# Shaping a minibinder against Stage 0 sporulation protein A

An arginine, with a long greasy stem and a charged tip, stood beside a run of aromatic side chains on the target, Stage 0 sporulation protein A from Anaerotignum sp. MSJ-24. The sequence used may represent a single domain.

Target sequence: MIQSNQLTPLNHSGEFTQSILRRLGIVPSLNGYTYLTDAINYELTSVETNVSITKCIYPTIAKKHSSSAAKVERSIRHAIEAAWKHTDTKSFEPFFGCRINKKPTNAQFVSAIAEYIKETEPKYIDYIRSIDDN

Starting minibinder, 83 residues: SLGFSEEELELKKELEATFKKGVEEGLSKDEIIKKMLDVVPAFLEKHEGISPPDAMLAYPFVKYEYKDELEELEEEEEEEENQ

Structure prediction before any mutation:
């Protein structure tokens, strides 16, 4: 694992990201759950906009987990597919900010959740982080 | 499972009540949002049955549910400022 900026955790715990994933029906037993957590964290800590999921995110996650970019992509896609099939689409709307009529791609999903977290009021983030320090 | 826990539903109800009371009192959009944001930490201090990350989720769902009403309040405030 690299200590560099792409793997630095958020100032808030990954638990907020994971609470969102569970709300959307992405179950913790899936590799896609872990990979989505990492992908969203990568977007949250990246200085660049428009980070390529294929060129940057999948390979970074694959190295961290001793996997391949293809397995990472497939695991994320399957997790999103399962969530889309078995979860009310209205659960997705608060995180996408709009009505969505078709299954989001991996990139759309990761970007929407990361942007949502970035827009969350700093008070919520700071408060959760102060409690988690116990 | 498919829904919010009992604690999550109670928090959502408090947020909704805070929104509606703020409208009834004539508070601005910003004042209502500030009051709603303050509800979450106060709820966590009183309730051990909800985790902090899950409690943080209640606000966005309520804010999204009332997004059209919040936009209407903002429009009304702009009209009053221009009078």
């Amino acid at each position: 694992m690299i200590q560099s900026n792409q793997l630095t955790p958020l100032n808030h715990s990954g638990e907020f990201t994971q609470s969102i994933l569970r709300r959307l029906g992405i179950v913790p037993s899936l590799n896609g759950y872990t990979y989505l957590t990492d992908a969203i964290n990568y977007e949250l800590t990246s200085v660049e906009t428009n980070v390529s999921i294929t060129k940057c995110i999948y390979p970074t996650i694959a190295k961290k987990h001793s996997s391949s970019a293809a397995k990472v992509e497939r695991s994320i896609r399957h997790a999103i597919e399962a969530a889309w099939k078995h979860t009310d689409t209205k659960s997705f709307e608060p995180f996408f900010g709009c009505r969505i009529n078709k299954k989001p791609t991996n990139a759309q999903f990761v970007s929407a959740i990361a942007e949502y977290i970035k827009e969350t009021e700093p008070k919520y983030i700071d408060y959760i982080r102060s409690i988690d320090d116990n | 499972s498919l829904g919010f826990s009992e604690e999550e539903l109670e928090l959502k109800k408090e947020l909704e009540a805070t929104f509606k009371k703020g409208v009834e009192e004539g508070l601005s959009k910003d004042e209502i949002i500030k009051k709603m944001l303050d509800v979450v930490p106060a709820f966590l201090e009183k309730h051990e049955g909800i985790s902090p990350p899950d409690a943080m989720l209640a606000y966005p769902f309520v804010k999204y549910e009332y997004k059209d009403e919040l936009e209407e309040l903002e429009e009304e405030e702009e009209e009053e400022e221009n009078q």

Nothing was measured in a laboratory; all structures and binding effects were computed predictions. In each trial, a script made mutations in the best binder so far, called the template.

## 1. p.Leu44Asn and p.Tyr64Glu

Binder Leu44 in helix 2 became asparagine, and Tyr64 in helix 3 became glutamate. Their original contacts were unknown, since the starting design could not be placed reliably on the target. With these mutations, the binder was predicted to bind worse. Its placement remained uncertain, so no contacts explained the decline, and the starting design stayed as the template.

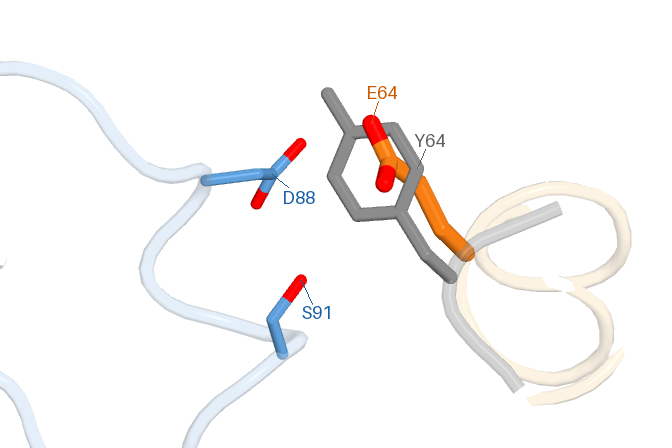
Mutation p.Tyr64Glu near target Asp88 and Ser91, with the old binder laid onto the new pose (old side chain gray, new one orange, target residues blue). In every panel, a dashed line is a polar contact in that particular model; the text goes by what most predictions agree on, which may be fewer bonds.

## 2. p.Pro52Phe and p.Pro53Tyr

Adjacent prolines in binder helix 3, also without known partners, became aromatic. The pair likely made a far tighter binder than the template, and the variant replaced it.

The binder now had a credible position. Its Phe52 lay against target Phe16, Tyr124, Tyr127, Ile128 and Ile131, while its Tyr53 touched target His12, Glu15 and Phe16 and hydrogen-bonded to the histidine. Burying a ring among hydrophobic side chains plausibly supplied an anchor, although neither mutation was tested alone.

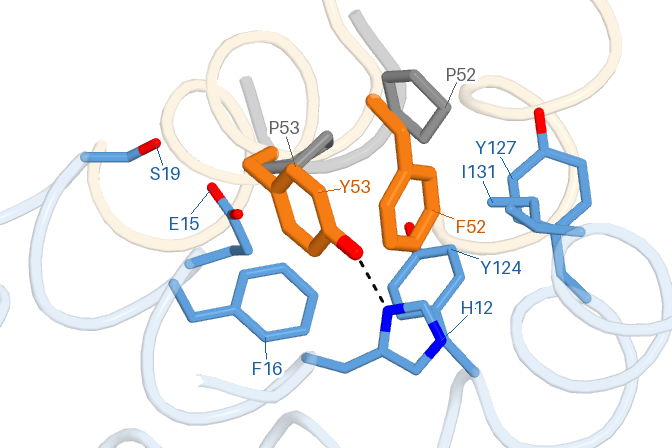
Mutations p.Pro52Phe and p.Pro53Tyr with target His12, Glu15, Phe16, Tyr124 and Tyr127.

## 3. p.Glu45Lys, p.Tyr53Pro and p.Pro60Leu

Binder Glu45 in helix 2 had no lasting partner. In helix 3, Tyr53 met target His12, Glu15 and Phe16, and Pro60 met target Phe95 and Tyr116. All told, the variant was predicted to bind far more strongly and became the template.

Leu60 kept the proline's partners and added target Pro94. The restored Pro53 gave up target His12, and Lys45 found no stable contact. Binder Phe52, Met56 and Leu57 gained target Lys123, Thr120 and Tyr116, respectively, though some other packing was lost. Leucine may have filled the surface better while regularizing helix 3, but its contribution was not isolated.

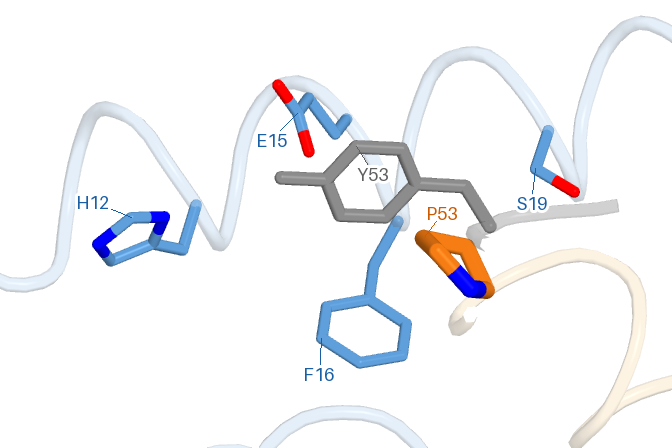
Mutation p.Tyr53Pro with target His12, Glu15, Phe16 and Ser19.

## 4. p.Pro53Glu and p.Phe61Trp

Binder Pro53 rested on target Glu15 and Phe16, while Phe61, further along helix 3, sat among target Arg23, Ser91, Pro94 and Phe95. With both replaced, the binder was expected to bind far worse, and the template was kept. No dependable arrangement emerged. The new glutamate may have repelled target Glu15, or tryptophan may have been too bulky.

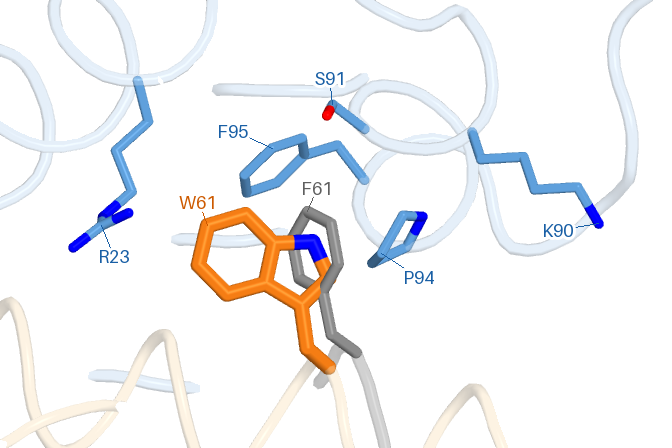
Mutation p.Phe61Trp with target Arg23, Ser91, Pro94 and Phe95.

## 5. p.Phe52Ala, p.Asp54Glu and p.Leu60Arg

In binder helix 3, Phe52 touched target Phe16, Lys123, Tyr124 and Tyr127. Asp54 hydrogen-bonded to target Ser19 and paired with Arg22, and Leu60 covered target Pro94, Phe95 and Tyr116. The mutations gave a much looser binder in the prediction and were dropped.

Ala52 reached only target Tyr124, and Glu54 merely grazed target Ser19. Arg60 lost target Phe95 but gained a salt bridge to Glu119 and a hydrogen bond to the Pro94 backbone. These polar gains apparently could not offset the combined losses.

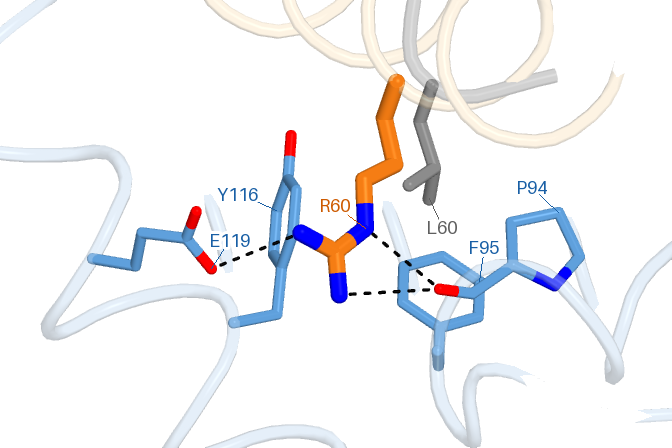
Mutation p.Leu60Arg with target Pro94, Phe95, Tyr116 and Glu119.

## 6. p.Leu57Val and p.Phe61Asp

Binder Leu57 in helix 3 contacted target Ser19, Ile20, Phe95 and Tyr116. One turn away, Phe61 contacted target Arg23, Ser91, Pro94 and Phe95. Overall, the variant was computed to bind far more weakly, so the template stood. It could not be positioned with confidence. Shortening one hydrophobic side chain and charging another probably undermined the middle of the interface.

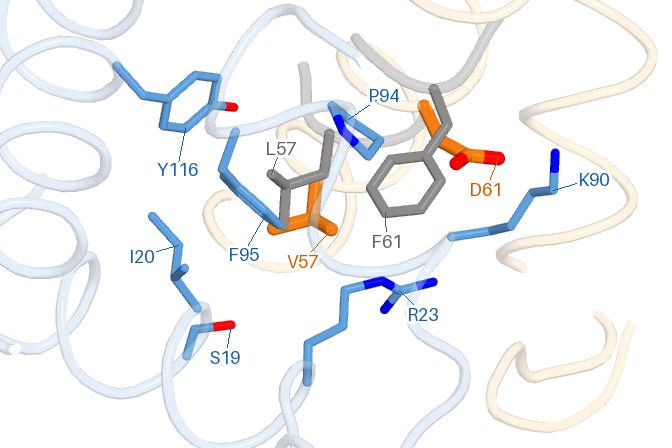
Mutations p.Leu57Val and p.Phe61Asp with target Ile20, Arg23, Pro94, Phe95 and Tyr116.

## 7. p.Leu37Ser and p.Leu57Ile

Binder Leu37 in helix 2 leaned on target Lys123, and Leu57 faced target Ser19, Ile20, Phe95 and Tyr116. Once both were mutated, the binder was predicted to bind better, and it became the template.

Ser37 hydrogen-bonded to target Lys123. Ile57 retained the leucine's partners and added a backbone hydrogen bond to target Tyr116, while binder Met56 gained target Phe16 and Lys123. Binder Pro41 lost target Tyr127. A hydroxyl suits a lysine's charged tip, and isoleucine preserves hydrophobic volume, so either mutation could have helped.

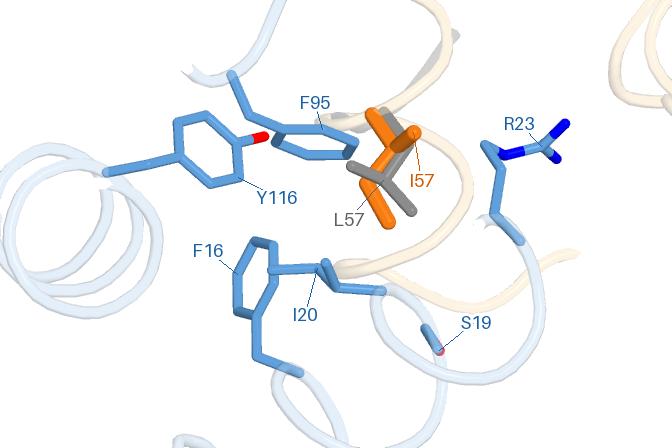
Mutation p.Leu57Ile with target Ser19, Ile20, Phe95 and Tyr116.

## 8. p.Phe52Asn and p.Phe61Leu

Binder Phe52 now nestled among target His12, Phe16, Lys123, Tyr124 and Tyr127, and Phe61 still met target Arg23, Ser91, Pro94 and Phe95. Replacing both rings made the modelled binding far looser, and the template was retained.

The binder shifted. Asn52 had no persistent partner, Leu61 lost target Ser91, and binder Leu2 and Leu44 also lost contacts. The rings may have held the binder in register together.

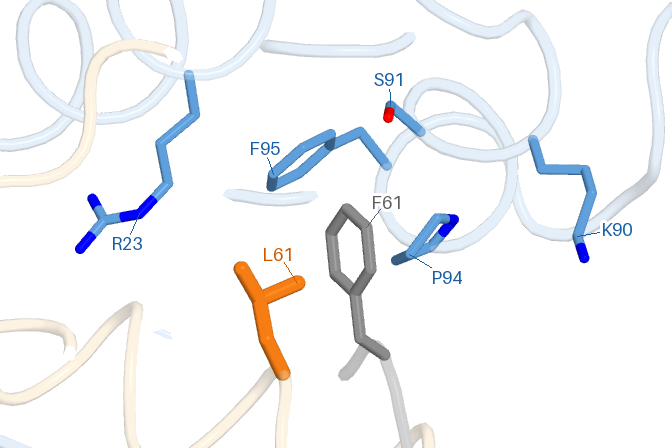
Mutation p.Phe61Leu with target Arg23, Ser91, Pro94 and Phe95.

## 9. p.Pro53Ser and p.Leu60Met

Binder Pro53 touched target Glu15 and Phe16, and Leu60 touched target Pro94, Phe95 and Tyr116. In sum, the variant was predicted to bind far more weakly and was set aside. Both new residues kept those partners, and only binder Ile57 lost a contact, with target Phe95. The contacts did not account for so large a decline, though greater flexibility might have contributed.

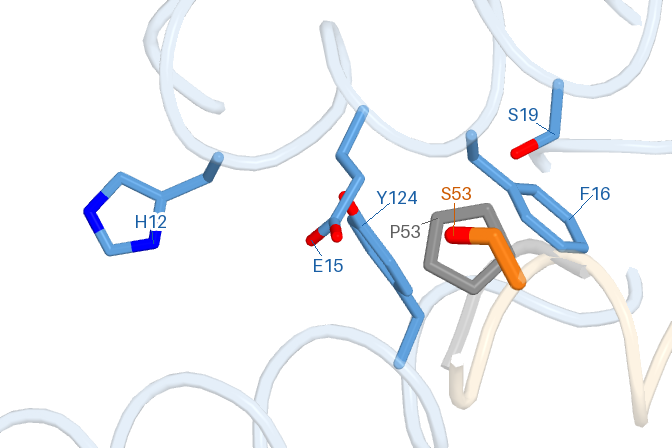
Mutation p.Pro53Ser with target His12, Glu15 and Phe16.

## 10. p.Ser37Ala, p.Phe52Leu and p.Phe61Leu

Binder Ser37 hydrogen-bonded to target Lys123, Phe52 occupied the aromatic cluster around target Tyr124, and Phe61 lay between target Arg23 and Phe95. With these mutations, the binder was expected to bind far worse, leaving the template unchanged.

The binder again moved. Ala37 had no stable partner, Leu52 touched only target Ile128, and Leu61 kept only target Pro94 and Phe95. Hydrophobicity alone seemed a poor substitute for ring shape, although the lost hydroxyl could also have mattered.

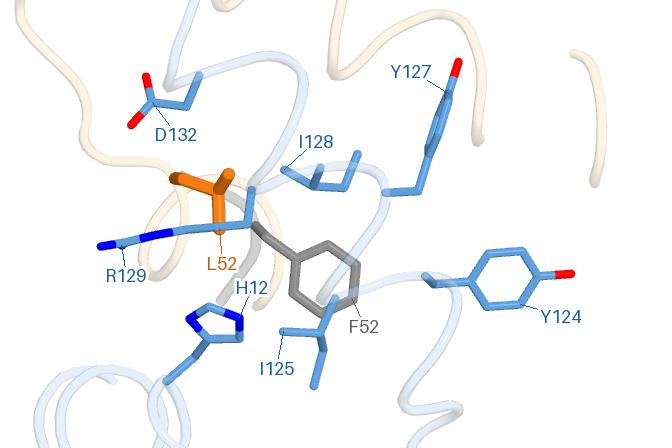
Mutation p.Phe52Leu with target His12, Tyr124, Tyr127 and Ile128.

## 11. p.Phe4Asn, p.Leu44Tyr and p.Phe52Pro

Phe4, in the binder's opening loop, rested on target Arg23. Binder Leu44 touched target Tyr127, part of the cluster that received Phe52. The mutations likely made a far looser binder and were not kept. No trustworthy placement was found, as in the starting design, which also had Pro52. This fitted an anchoring role for Phe52 without isolating it.

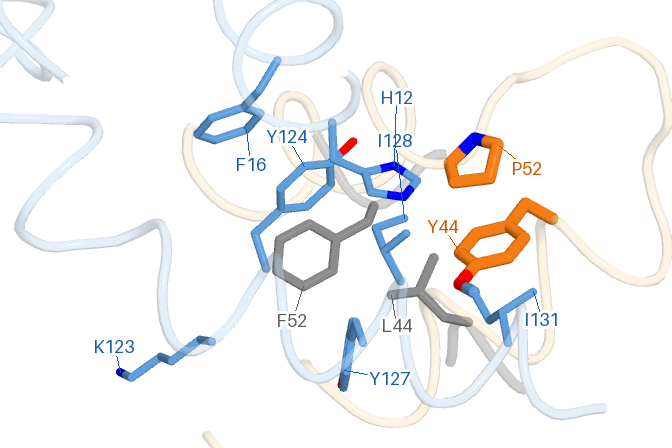
Mutations p.Phe52Pro and p.Leu44Tyr with target Phe16, Lys123, Tyr124 and Tyr127.

## 12. p.Leu2Ile and p.Glu8Arg

Binder Leu2, in the opening loop, touched target Asp88 and Lys90 and made a backbone hydrogen bond to target Arg23. Glu8, in binder helix 1, formed a salt bridge with that same arginine. All told, predicted binding was far weaker, and the template stayed.

Ile2 held no lasting contact, and Arg8 put a positive charge beside target Arg23. Binder Phe4 left that arginine, Asp54 lost its salt bridge, and Ile57 lost its hydrogen bond. Repulsion plausibly disturbed this edge, though the loop mutation may have contributed.

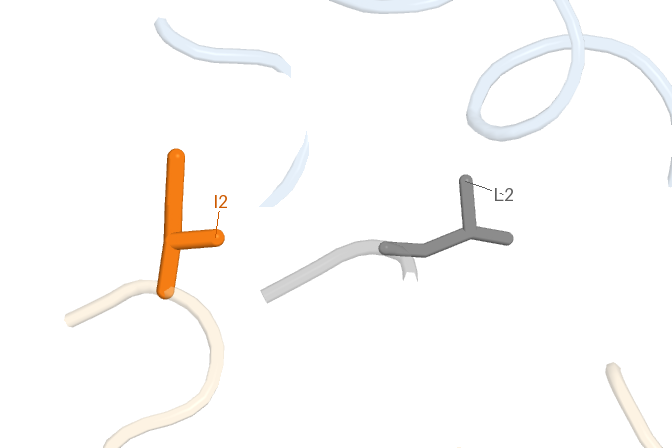
Mutation p.Leu2Ile, with the old binder laid onto the new pose and no target residue near enough to draw.

## 13. p.Lys45Gln and p.Pro53Phe

Binder Lys45 brushed target Ser130 and Asn134, and Pro53 lay on target Glu15 and Phe16. With both changed, the binder was computed to bind far worse, and the variant was discarded.

Gln45 had no steady partner. Phe53 kept the proline's contacts, but binder Phe52 lost target Phe16 and Lys123, and Asp54 lost its hydrogen bond to target Ser19. The larger residue may have displaced its neighbours.

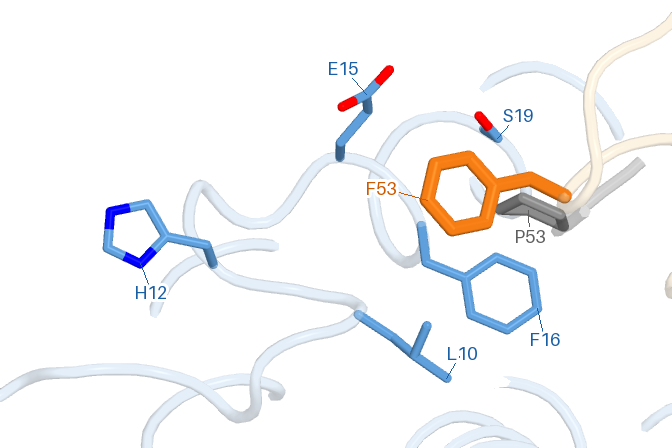
Mutation p.Pro53Phe with target His12, Glu15, Phe16 and Ser19.

## 14. p.Leu2Lys, p.Leu44Met and p.Lys45Gln

Binder Leu2 engaged target Arg23, Asp88 and Lys90, Leu44 met target Tyr127, and Lys45 skimmed target Ser130 and Asn134. The mutations gave a binder predicted to be looser than the template, which was kept.

Lys2 only grazed target Arg23, although binder Gly3 took over the backbone hydrogen bond. Met44 retained target Tyr127, and Gln45 lightly touched target Tyr127 and Ile131. Lysine may have been ill suited to a spot flanked by the target's positive charges.

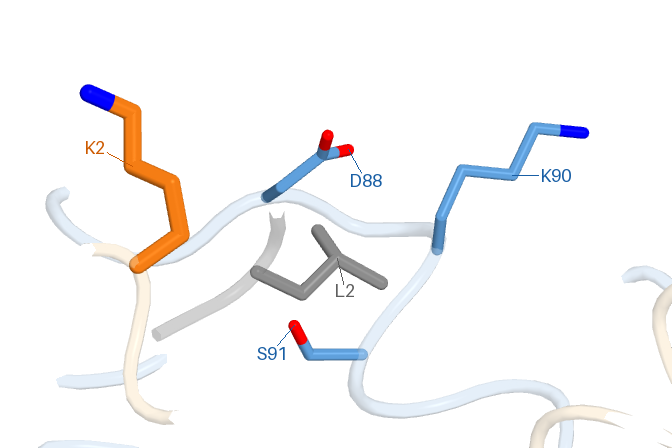
Mutation p.Leu2Lys with target Asp88, Lys90 and Ser91.

## 15. p.Pro53His and p.Tyr64Gln

Binder Pro53 met target Glu15 and Phe16. Binder Tyr64 lay across target Glu93, Pro94, Gly97 and Cys98, hydrogen-bonding to Glu93 and the Arg99 backbone. Overall, the variant was predicted to bind far more weakly and was not adopted. Its position was uncertain. Glutamine can form hydrogen bonds but lacks tyrosine's broad face, and histidine may have crowded the neighbouring residues.

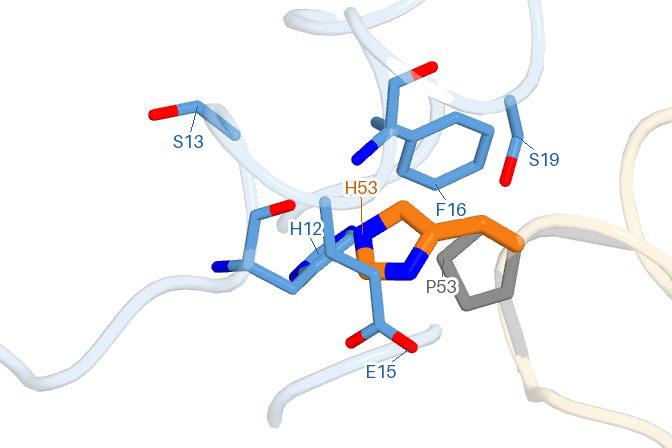
Mutation p.Pro53His with target His12, Glu15 and Phe16, the variant laid onto the earlier design's pose.

## 16. p.Pro53Val and p.Tyr64Lys

Binder Pro53, beside target Glu15 and Phe16, became valine, and Tyr64, against target Glu93 and the following loop, became lysine. So altered, the binder was expected to bind far worse, and the template remained. No reliable complex emerged. Any attraction between lysine and target Glu93 apparently failed to compensate for the two residues removed.

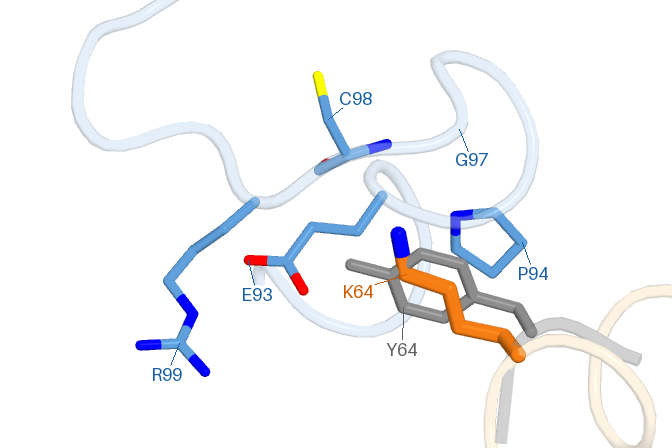
Mutation p.Tyr64Lys with target Glu93, Pro94, Gly97, Cys98 and Arg99, the variant laid onto the earlier design's pose.

## The best design and what the target wanted

The best design came from trial 7 and carried p.Leu37Ser, p.Glu45Lys, p.Pro52Phe, p.Leu57Ile and p.Pro60Leu. It was predicted to bind far better than the start, through a confidently modelled interface.

Final sequence: SLGFSEEELELKKELEATFKKGVEEGLSKDEIIKKMSDVVPAFLKKHEGISFPDAMIAYLFVKYEYKDELEELEEEEEEEENQ

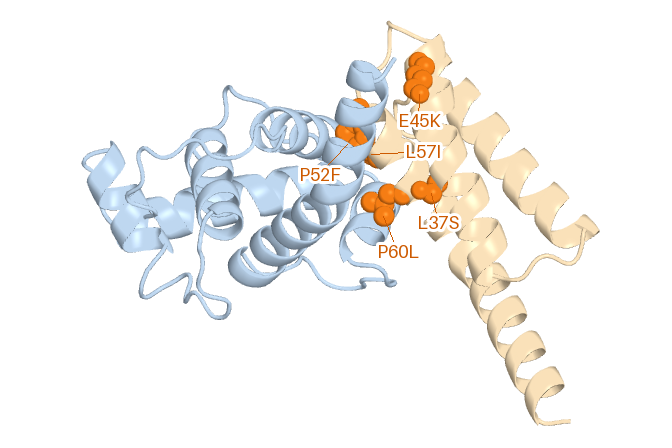
The final complex, with the target pale blue, the binder pale orange and side chains that differ from the start as orange spheres.

The predictions favored an interface carried by binder helix 3, though mutations always came in groups, so individual preferences were inferences. Phenylalanine at 52 suited the cluster of target Phe16, Tyr124 and Tyr127, followed by a compact proline at 53 and an aspartate at 54 for target Ser19 and Arg22. Hydrophobic Ile57, Leu60 and Phe61 surrounded target Phe95, and Tyr64 offered both a ring and hydrogen bonds near target Glu93. At the edges, the favored binder met target Lys123 with a small hydroxyl at 37, and target Arg23 with nonpolar residues at 2 and 4 and an acid at 8.

The predictions disfavored variants that removed the rings at 52, 61 or 64, enlarged position 53, put charge at 60 or 61, or brought a positive side chain near the target's Arg23.